The target is a MIP18 family-like domain-containing protein. The site on it is a patch of proline-rich loops with a helix alongside, and the binder is an antibody Fv.

Target sequence: MVTEEKIRAALKECYDPEIPVNIVDLGLIYDIRIDGDNVEVDMTLTAPGCPMHVPMSEDARQKIEAIDGVKSAKVNVVWDPPWSPERLSSDAKKALGFGA

Starting design: VH: QVQLVQSGAEVKKPGASVKVSCKASGYTSNLGVINWMRQAPGQGLEWMGWIVDGYDKTTYADKFQGRVTFTLDTSISTAYMELSRLRSDDTAVYYCARYGIFLGALLYWGQGTLVTVSS VL: DVVMTQSPLSLPVTLGQPASISCRSSQSHLDTNEPSSLHWYLQKPGQSPQLLIYLISNRLSGVPDRFSGSGSGTDFTLKISRVEAEDVGVYYCMQGLQGLFTFGQGTKLEIK

Folding the sequences together gives this model.
Amino acid sequence: MVTEEKIRAALKECYDPEIPVNIVDLGLIYDIRIDGDNVEVDMTLTAPGCPMHVPMSEDARQKIEAIDGVKSAKVNVVWDPPWSPERLSSDAKKALGFGA
Amino acid sequence: QVQLVQSGAEVKKPGASVKVSCKASGYTSNLGVINWMRQAPGQGLEWMGWIVDGYDKTTYADKFQGRVTFTLDTSISTAYMELSRLRSDDTAVYYCARYGIFLGALLYWGQGTLVTVSS
Amino acid sequence: DVVMTQSPLSLPVTLGQPASISCRSSQSHLDTNEPSSLHWYLQKPGQSPQLLIYLISNRLSGVPDRFSGSGSGTDFTLKISRVEAEDVGVYYCMQGLQGLFTFGQGTKLEIK
């Protein structure tokens, strides 16, 4: 059975190559939509023009499709609202030196 | 504070290859996203592409596709750019630069490597 | 491929006077959902380029407030309110769109 918890767990295995923090703890996942066996995710990046746009979204898509019971995954890169450091998890803020 | 130190100037003949190194030092040990640019004498900057530490992914600008290869040696925090089948119009200063993920821009630049292609 | 066209290519300026450099993109950033990723660099004589302004209008820490950037769509502008001798060099705009970067041709600023 496909659940949001399983999708988030898979996404926590995706990380930023410059910052060793997964994309969930970076606050990059804006929305997760499940329609039966089909999954759609809205994901952002820390800044527009990011070279990681394709590699990170493709990595996320592949990790979700690897979940037992998922037939298809789509990862949309979205820009509204703009990402900000306030979206970091408490653990990520501590790791990166932001006040928690 | 990240410093990028590039290998020294090179003189090559047409048809040869050149491999320029870009060593990162300072606070961080990972390379992040390394971009390569070049600048022919008296000319503007030209983006050649990028390579990503950790994803084993590269992108080359169309002009250089098929002639350029980017590699990493993460054990020594070094990126490499190899340009093959050199022509005289490949004479340029070659730069590496590290992408600043929170800025969206090229923040740290190497000092440049002059490559001269002459017969 | 996106082409970035700078104007003027040569900019002689009297010390203390304002300067303005424009950068035009062949493709509108408004044609995508991605916000504009446009940046300005200064290459001083004999040096590597250095970042001045990122994401259209944000000054990098340490850049004097006489530098400002603006624009949207295809048209972007760098302004220097009062040119100083240390501002001499070549200014480049650079756009990023979907992970691909393109520089403008450069604008050489000189004190006349």

Binder residues carry H: or L: for the heavy or light chain, and target residues have no prefix. Numbering is sequential along each chain. Every structure and outcome here comes from computation, with nothing measured at the bench. Each trial modifies the incumbent, the best design so far, and is judged against it.

Q: Trial 1 pairs G to E at position H:54 with I to L at position H:101. The glycine has no stable contact, while the isoleucine, in CDR-H3, rests against E18 and hydrogen-bonds to T46 through its own backbone. What happens to binding?

A: The pair is predicted to impair it, so the starting design stays. The variant has no reliable pose, and either substitution could be responsible.

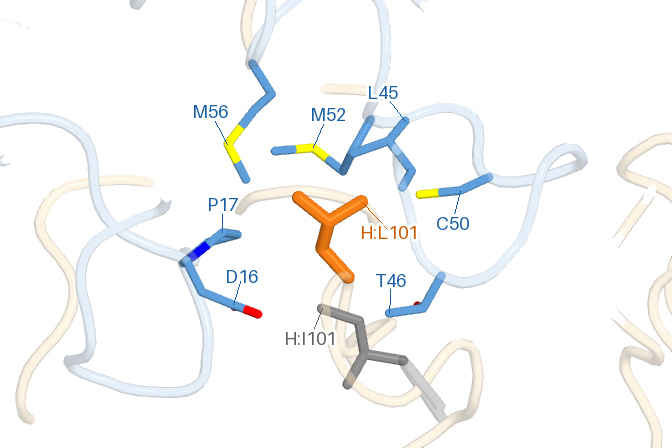
I to L at H:101 near P17, T46 and M52, with the old side chain gray, the new one orange and target residues blue. Here and below, any dashes link polar atoms that lie close in one sampled model; some don't hold up in repeat predictions, and the text doesn't count them.

Q: In CDR-L1, L:E34 lies against P48 and W79 and hydrogen-bonds to the backbone of G49. Does E to D at position L:34 loosen the binder's hold?

A: Yes, the predicted hold is reduced. The new contacts are uncertain, but aspartate keeps the charge and is one carbon shorter, so it may fall short of G49.

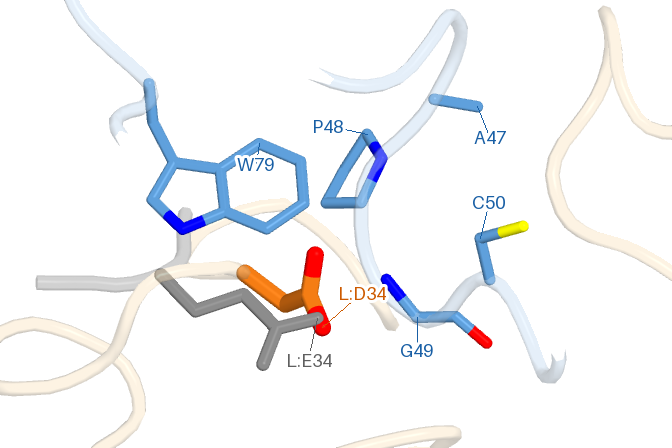
E to D at L:34, laid onto the earlier pose beside P48, G49 and W79.

Q: Next, I to L at position H:101, the residue touching E18 and T46, comes with L to M at position L:55, where a CDR-L2 leucine meets P48. Better binder or worse?

A: A worse one, as modelled, with no trustworthy pose. Both trials with H:L101 lose ground, hinting that isoleucine's shape matters, though neither tests it alone.

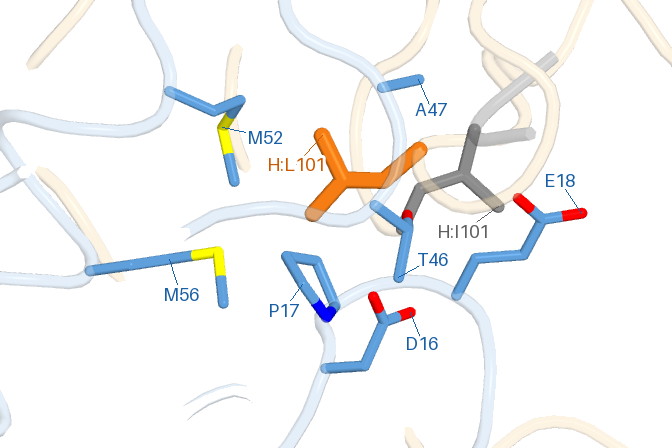
I to L at H:101, with P17, E18, T46 and A47.

Q: What does E to K at position L:34 do, reversing the charge of the residue that contacts P48, G49 and W79?

A: It impairs predicted binding. Where the lysine settles is unclear, but its side chain cannot accept a hydrogen bond as glutamate does, which may cost the link to G49.

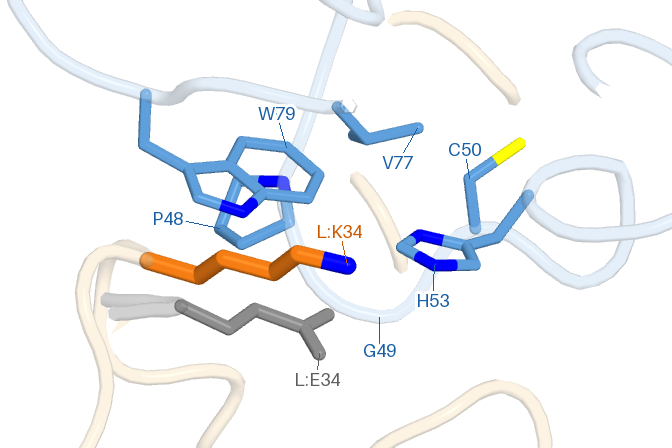
E to K at L:34, overlaid on the earlier pose near P48, G49, H53 and W79.

Q: Trial 5 combines V to P at position H:33 with G to N at position H:54. The CDR-H1 valine touches P51 and M52, while the CDR-H2 glycine has no regular partner. Is the hold reduced?

A: Yes, the computed hold is weaker, and the pose is unresolved. Adding proline and removing glycine both restrict a backbone, so either might distort its loop.

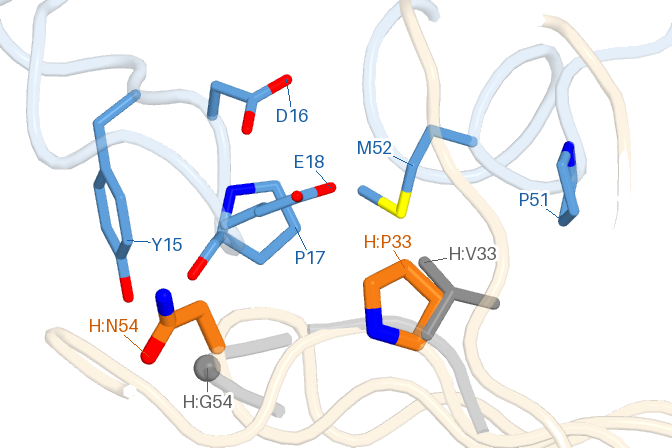
V to P at H:33 and G to N at H:54, placed on the earlier pose with P17, E18, P51 and M52.

Q: L:G96, in CDR-L3, only grazes G49. Does G to D at position L:96 make a better or a worse binder?

A: The prediction is a worse binder. No dependable structure shows why, though there may be little room for a charged side chain so near the target's backbone.

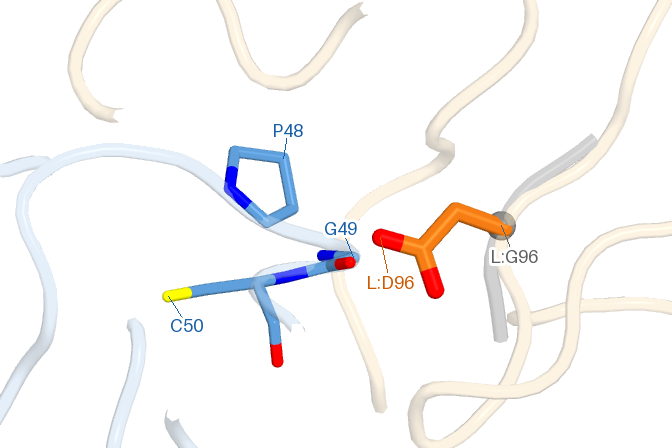
G to D at L:96, laid onto the earlier pose next to P48, G49 and C50.

Q: How about E to V at position L:34, putting a hydrophobic residue where glutamate meets P48, W79 and the G49 backbone?

A: Modelled binding suffers, and the variant cannot be placed with confidence. Since aspartate, lysine and valine all trail glutamate, the position probably needs both reach and a hydrogen-bond acceptor.

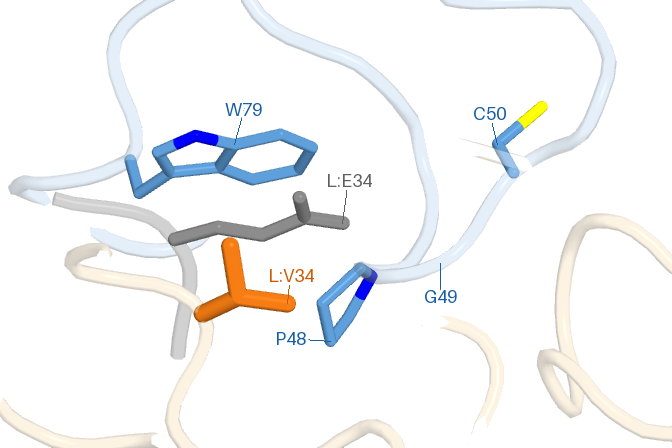
E to V at L:34, overlaid on the earlier pose with P48, G49 and W79.

Q: Next door, L:P35 also sits against P48 and W79. Does P to M at position L:35 weaken the grip?

A: Yes, the expected grip is weaker, and the starting design remains the incumbent. Methionine's contacts are uncertain. Proline plausibly holds the loop in shape while fitting against the target's rings, which a flexible side chain would do less well.

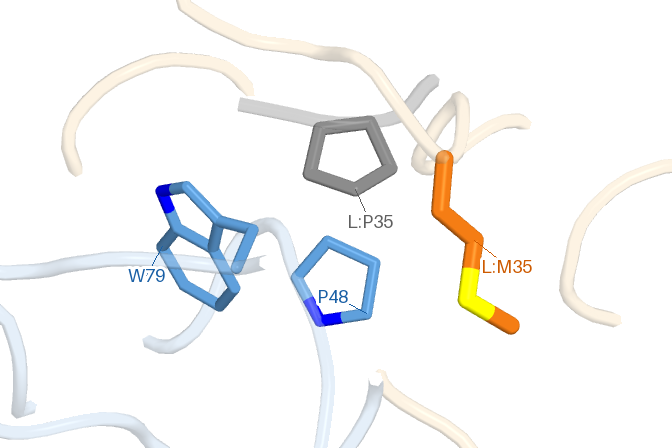
P to M at L:35, set on the earlier pose beside P48 and W79.

Q: H:G100, in CDR-H3, makes no lasting contact with the target. What does G to K at position H:100 do to binding?

A: It improves predicted binding, and this variant becomes the incumbent. The lysine forms a salt bridge with E18, while H:R98 loses its own bridge to that residue. Position H:100 may simply be the better place from which to offer E18 a positive charge.

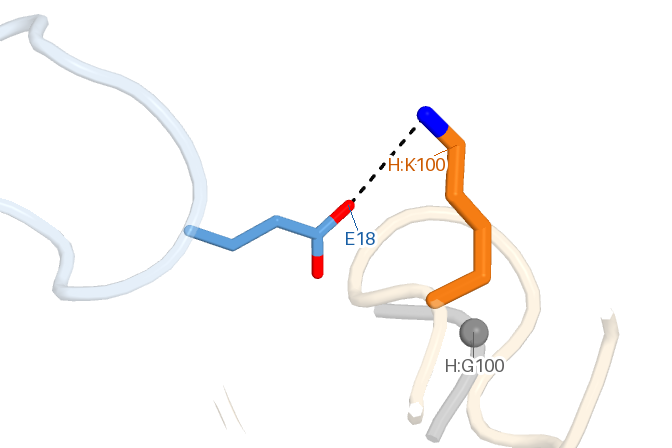
G to K at H:100, shown with E18.

Q: Trial 10 makes W to S at position H:50 and S to A at position L:36. The CDR-H2 tryptophan leans on P51, and the CDR-L1 serine just brushes P48. Does the hold slacken?

A: No, it is predicted to become firmer, and both substitutions are carried forward. H:S50 only skims P51, and L:A36 keeps a faint touch on P48. Elsewhere, L:G99 gains a backbone-to-backbone hydrogen bond with G49. Removing the bulky tryptophan may let CDR-L3 settle against the target, but the two substitutions are not tested separately.

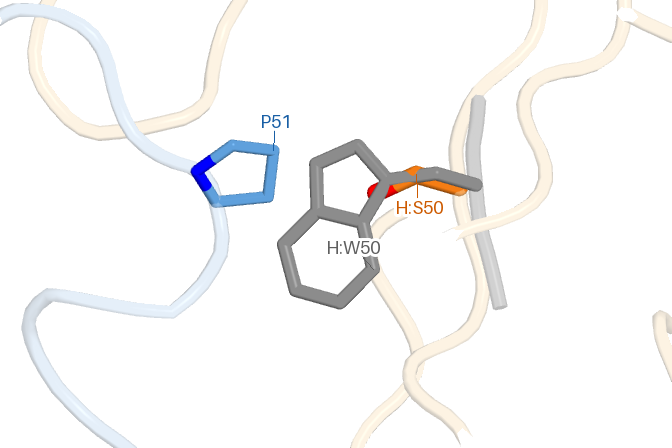
W to S at H:50, shown with P51.

Q: In the incumbent, H:V52 of CDR-H2 contacts P17. Is the binder better or worse with V to I at position H:52?

A: Better, by the prediction, and the isoleucine joins the incumbent. It keeps P17 and also reaches P51 and M52, while H:V33 gives up its contact with M52. One extra carbon seems to fill this hydrophobic patch more completely.

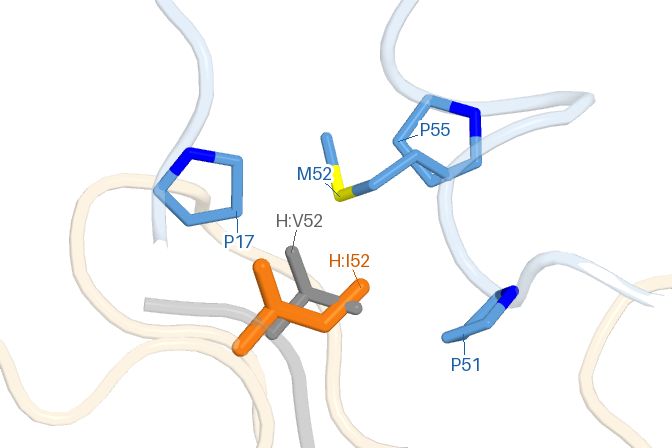
V to I at H:52, among P17, P51, M52 and P55.

Q: Now take Y to L at position H:99 with S to P at position L:37. The tyrosine lies against C50 and P51, and the serine touches P48 and hydrogen-bonds to its backbone. How does binding respond?

A: It is predicted to fall sharply, so the incumbent stands. No reliable pose emerges. Leucine lacks the aromatic ring and proline lacks serine's hydroxyl, so either could undermine contact with the loop from P48 to P51.

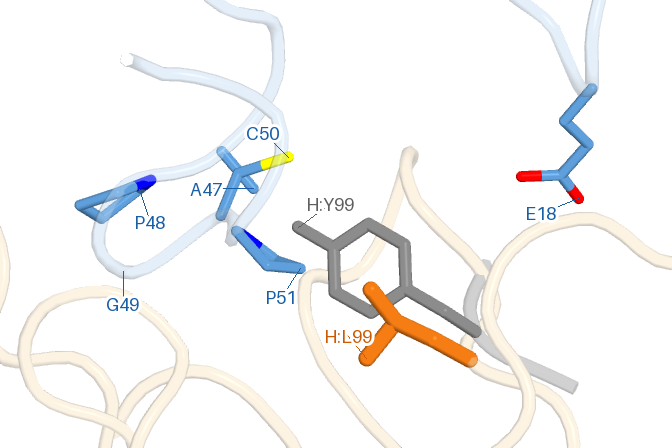
Y to L at H:99, near P48, G49, C50 and P51.

Q: Trial 13 joins G to N at position H:32 with L to F at position L:97. The glycine shares a backbone-to-backbone hydrogen bond with P17, and the leucine scarcely reaches G49. Is the hold reduced?

A: Yes, the modelled hold is far weaker, and neither substitution is kept. H:N32 presses against P17 and E18, but the backbone bond is gone. L:F97 remains marginal at G49, and H:I101 gains packing against T46. The lost bond is a plausible cause, although the phenylalanine may contribute.

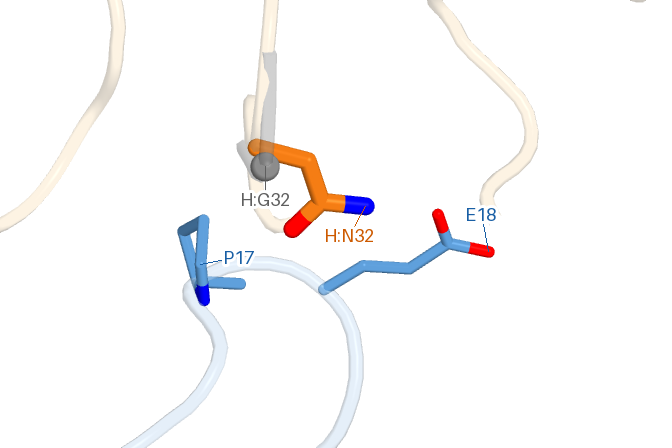
G to N at H:32, beside P17 and E18.

Q: K to L at position H:100 replaces the salt-bridge partner of E18, and P to L at position L:35 replaces the ring against P48 and W79. Together, do they give a better or a worse binder?

A: A far worse one in the prediction, with no dependable pose, and the incumbent is unchanged. Earlier single substitutions favor both the lysine and the proline, so both losses probably count.

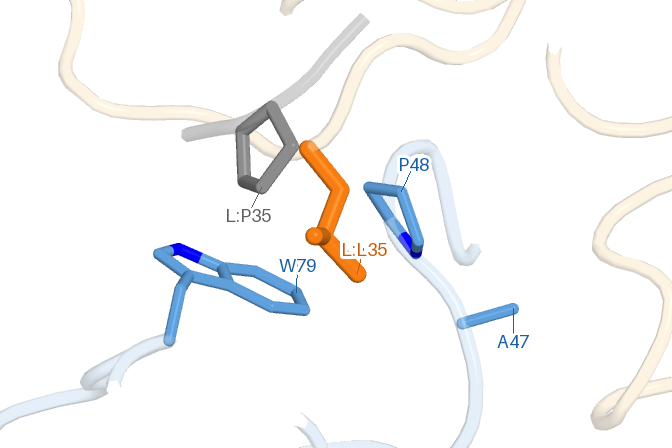
P to L at L:35, laid onto the earlier pose with A47, P48 and W79.

Q: What about K to E at position H:100 with G to P at position H:104? The lysine pairs with E18, and the glycine, also in CDR-H3, lightly touches A47.

A: Computed binding is greatly impaired, and the variant is set aside. H:E100 has no stable contact, while H:P104 rests on A47. H:V33 gains contacts with E18 and M52, including a hydrogen bond from its backbone to E18. However, H:G32 loses its bond to P17, and H:Y99 leaves C50 and P51. Repulsion from E18, a stiffer loop, or both may be shifting the interface.

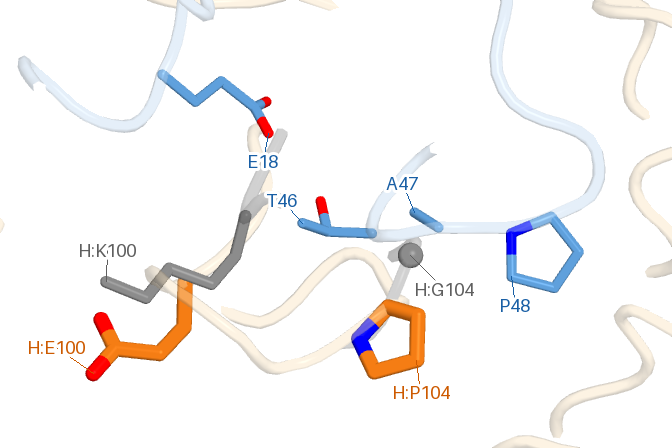
K to E at H:100 and G to P at H:104, with E18, T46, A47 and P48.

The best design overall comes from trial 11. It carries G to K at position H:100, W to S at position H:50, S to A at position L:36 and V to I at position H:52. It is predicted to bind far better than the start, and its interface is modelled with confidence.

Final design: VH: QVQLVQSGAEVKKPGASVKVSCKASGYTSNLGVINWMRQAPGQGLEWMGSIIDGYDKTTYADKFQGRVTFTLDTSISTAYMELSRLRSDDTAVYYCARYKIFLGALLYWGQGTLVTVSS VL: DVVMTQSPLSLPVTLGQPASISCRSSQSHLDTNEPASLHWYLQKPGQSPQLLIYLISNRLSGVPDRFSGSGSGTDFTLKISRVEAEDVGVYYCMQGLQGLFTFGQGTKLEIK

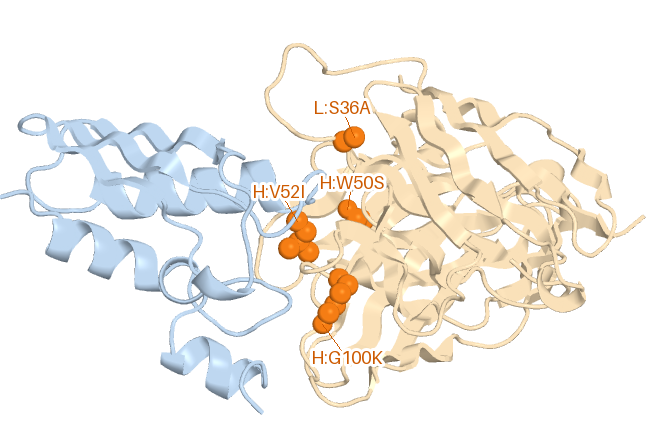
The whole final complex, with the target pale blue, the binder pale orange and side chains that differ from the start as orange spheres.

So what does this target want? Around P17 and E18, the predictions favor a positive charge at H:100 and a glycine at H:32 that bonds backbone to backbone with P17. Nearby, the best design keeps hydrophobic side chains, with H:I101 against D16, E18 and I19, and H:F102 against I19, T46, W83 and F98.

Around P51 and M52, they favor isoleucine over valine at H:52, in a design that retains aromatic rings at H:99 and H:55. A small residue at H:50 does well, at least alongside alanine at L:36. Along P48, G49 and W79, they favor glutamate at L:34 and proline at L:35, with L:S37 and L:G99 hydrogen-bonding to the target's backbone.

The predictions argue against shortening L:E34 or removing its acidic tip, replacing L:P35, and putting aspartate at L:96. With less certainty, because the substitutions come in pairs, they also discourage leucine or glutamate at H:100, leucine at H:101, and new prolines in the contacting loops.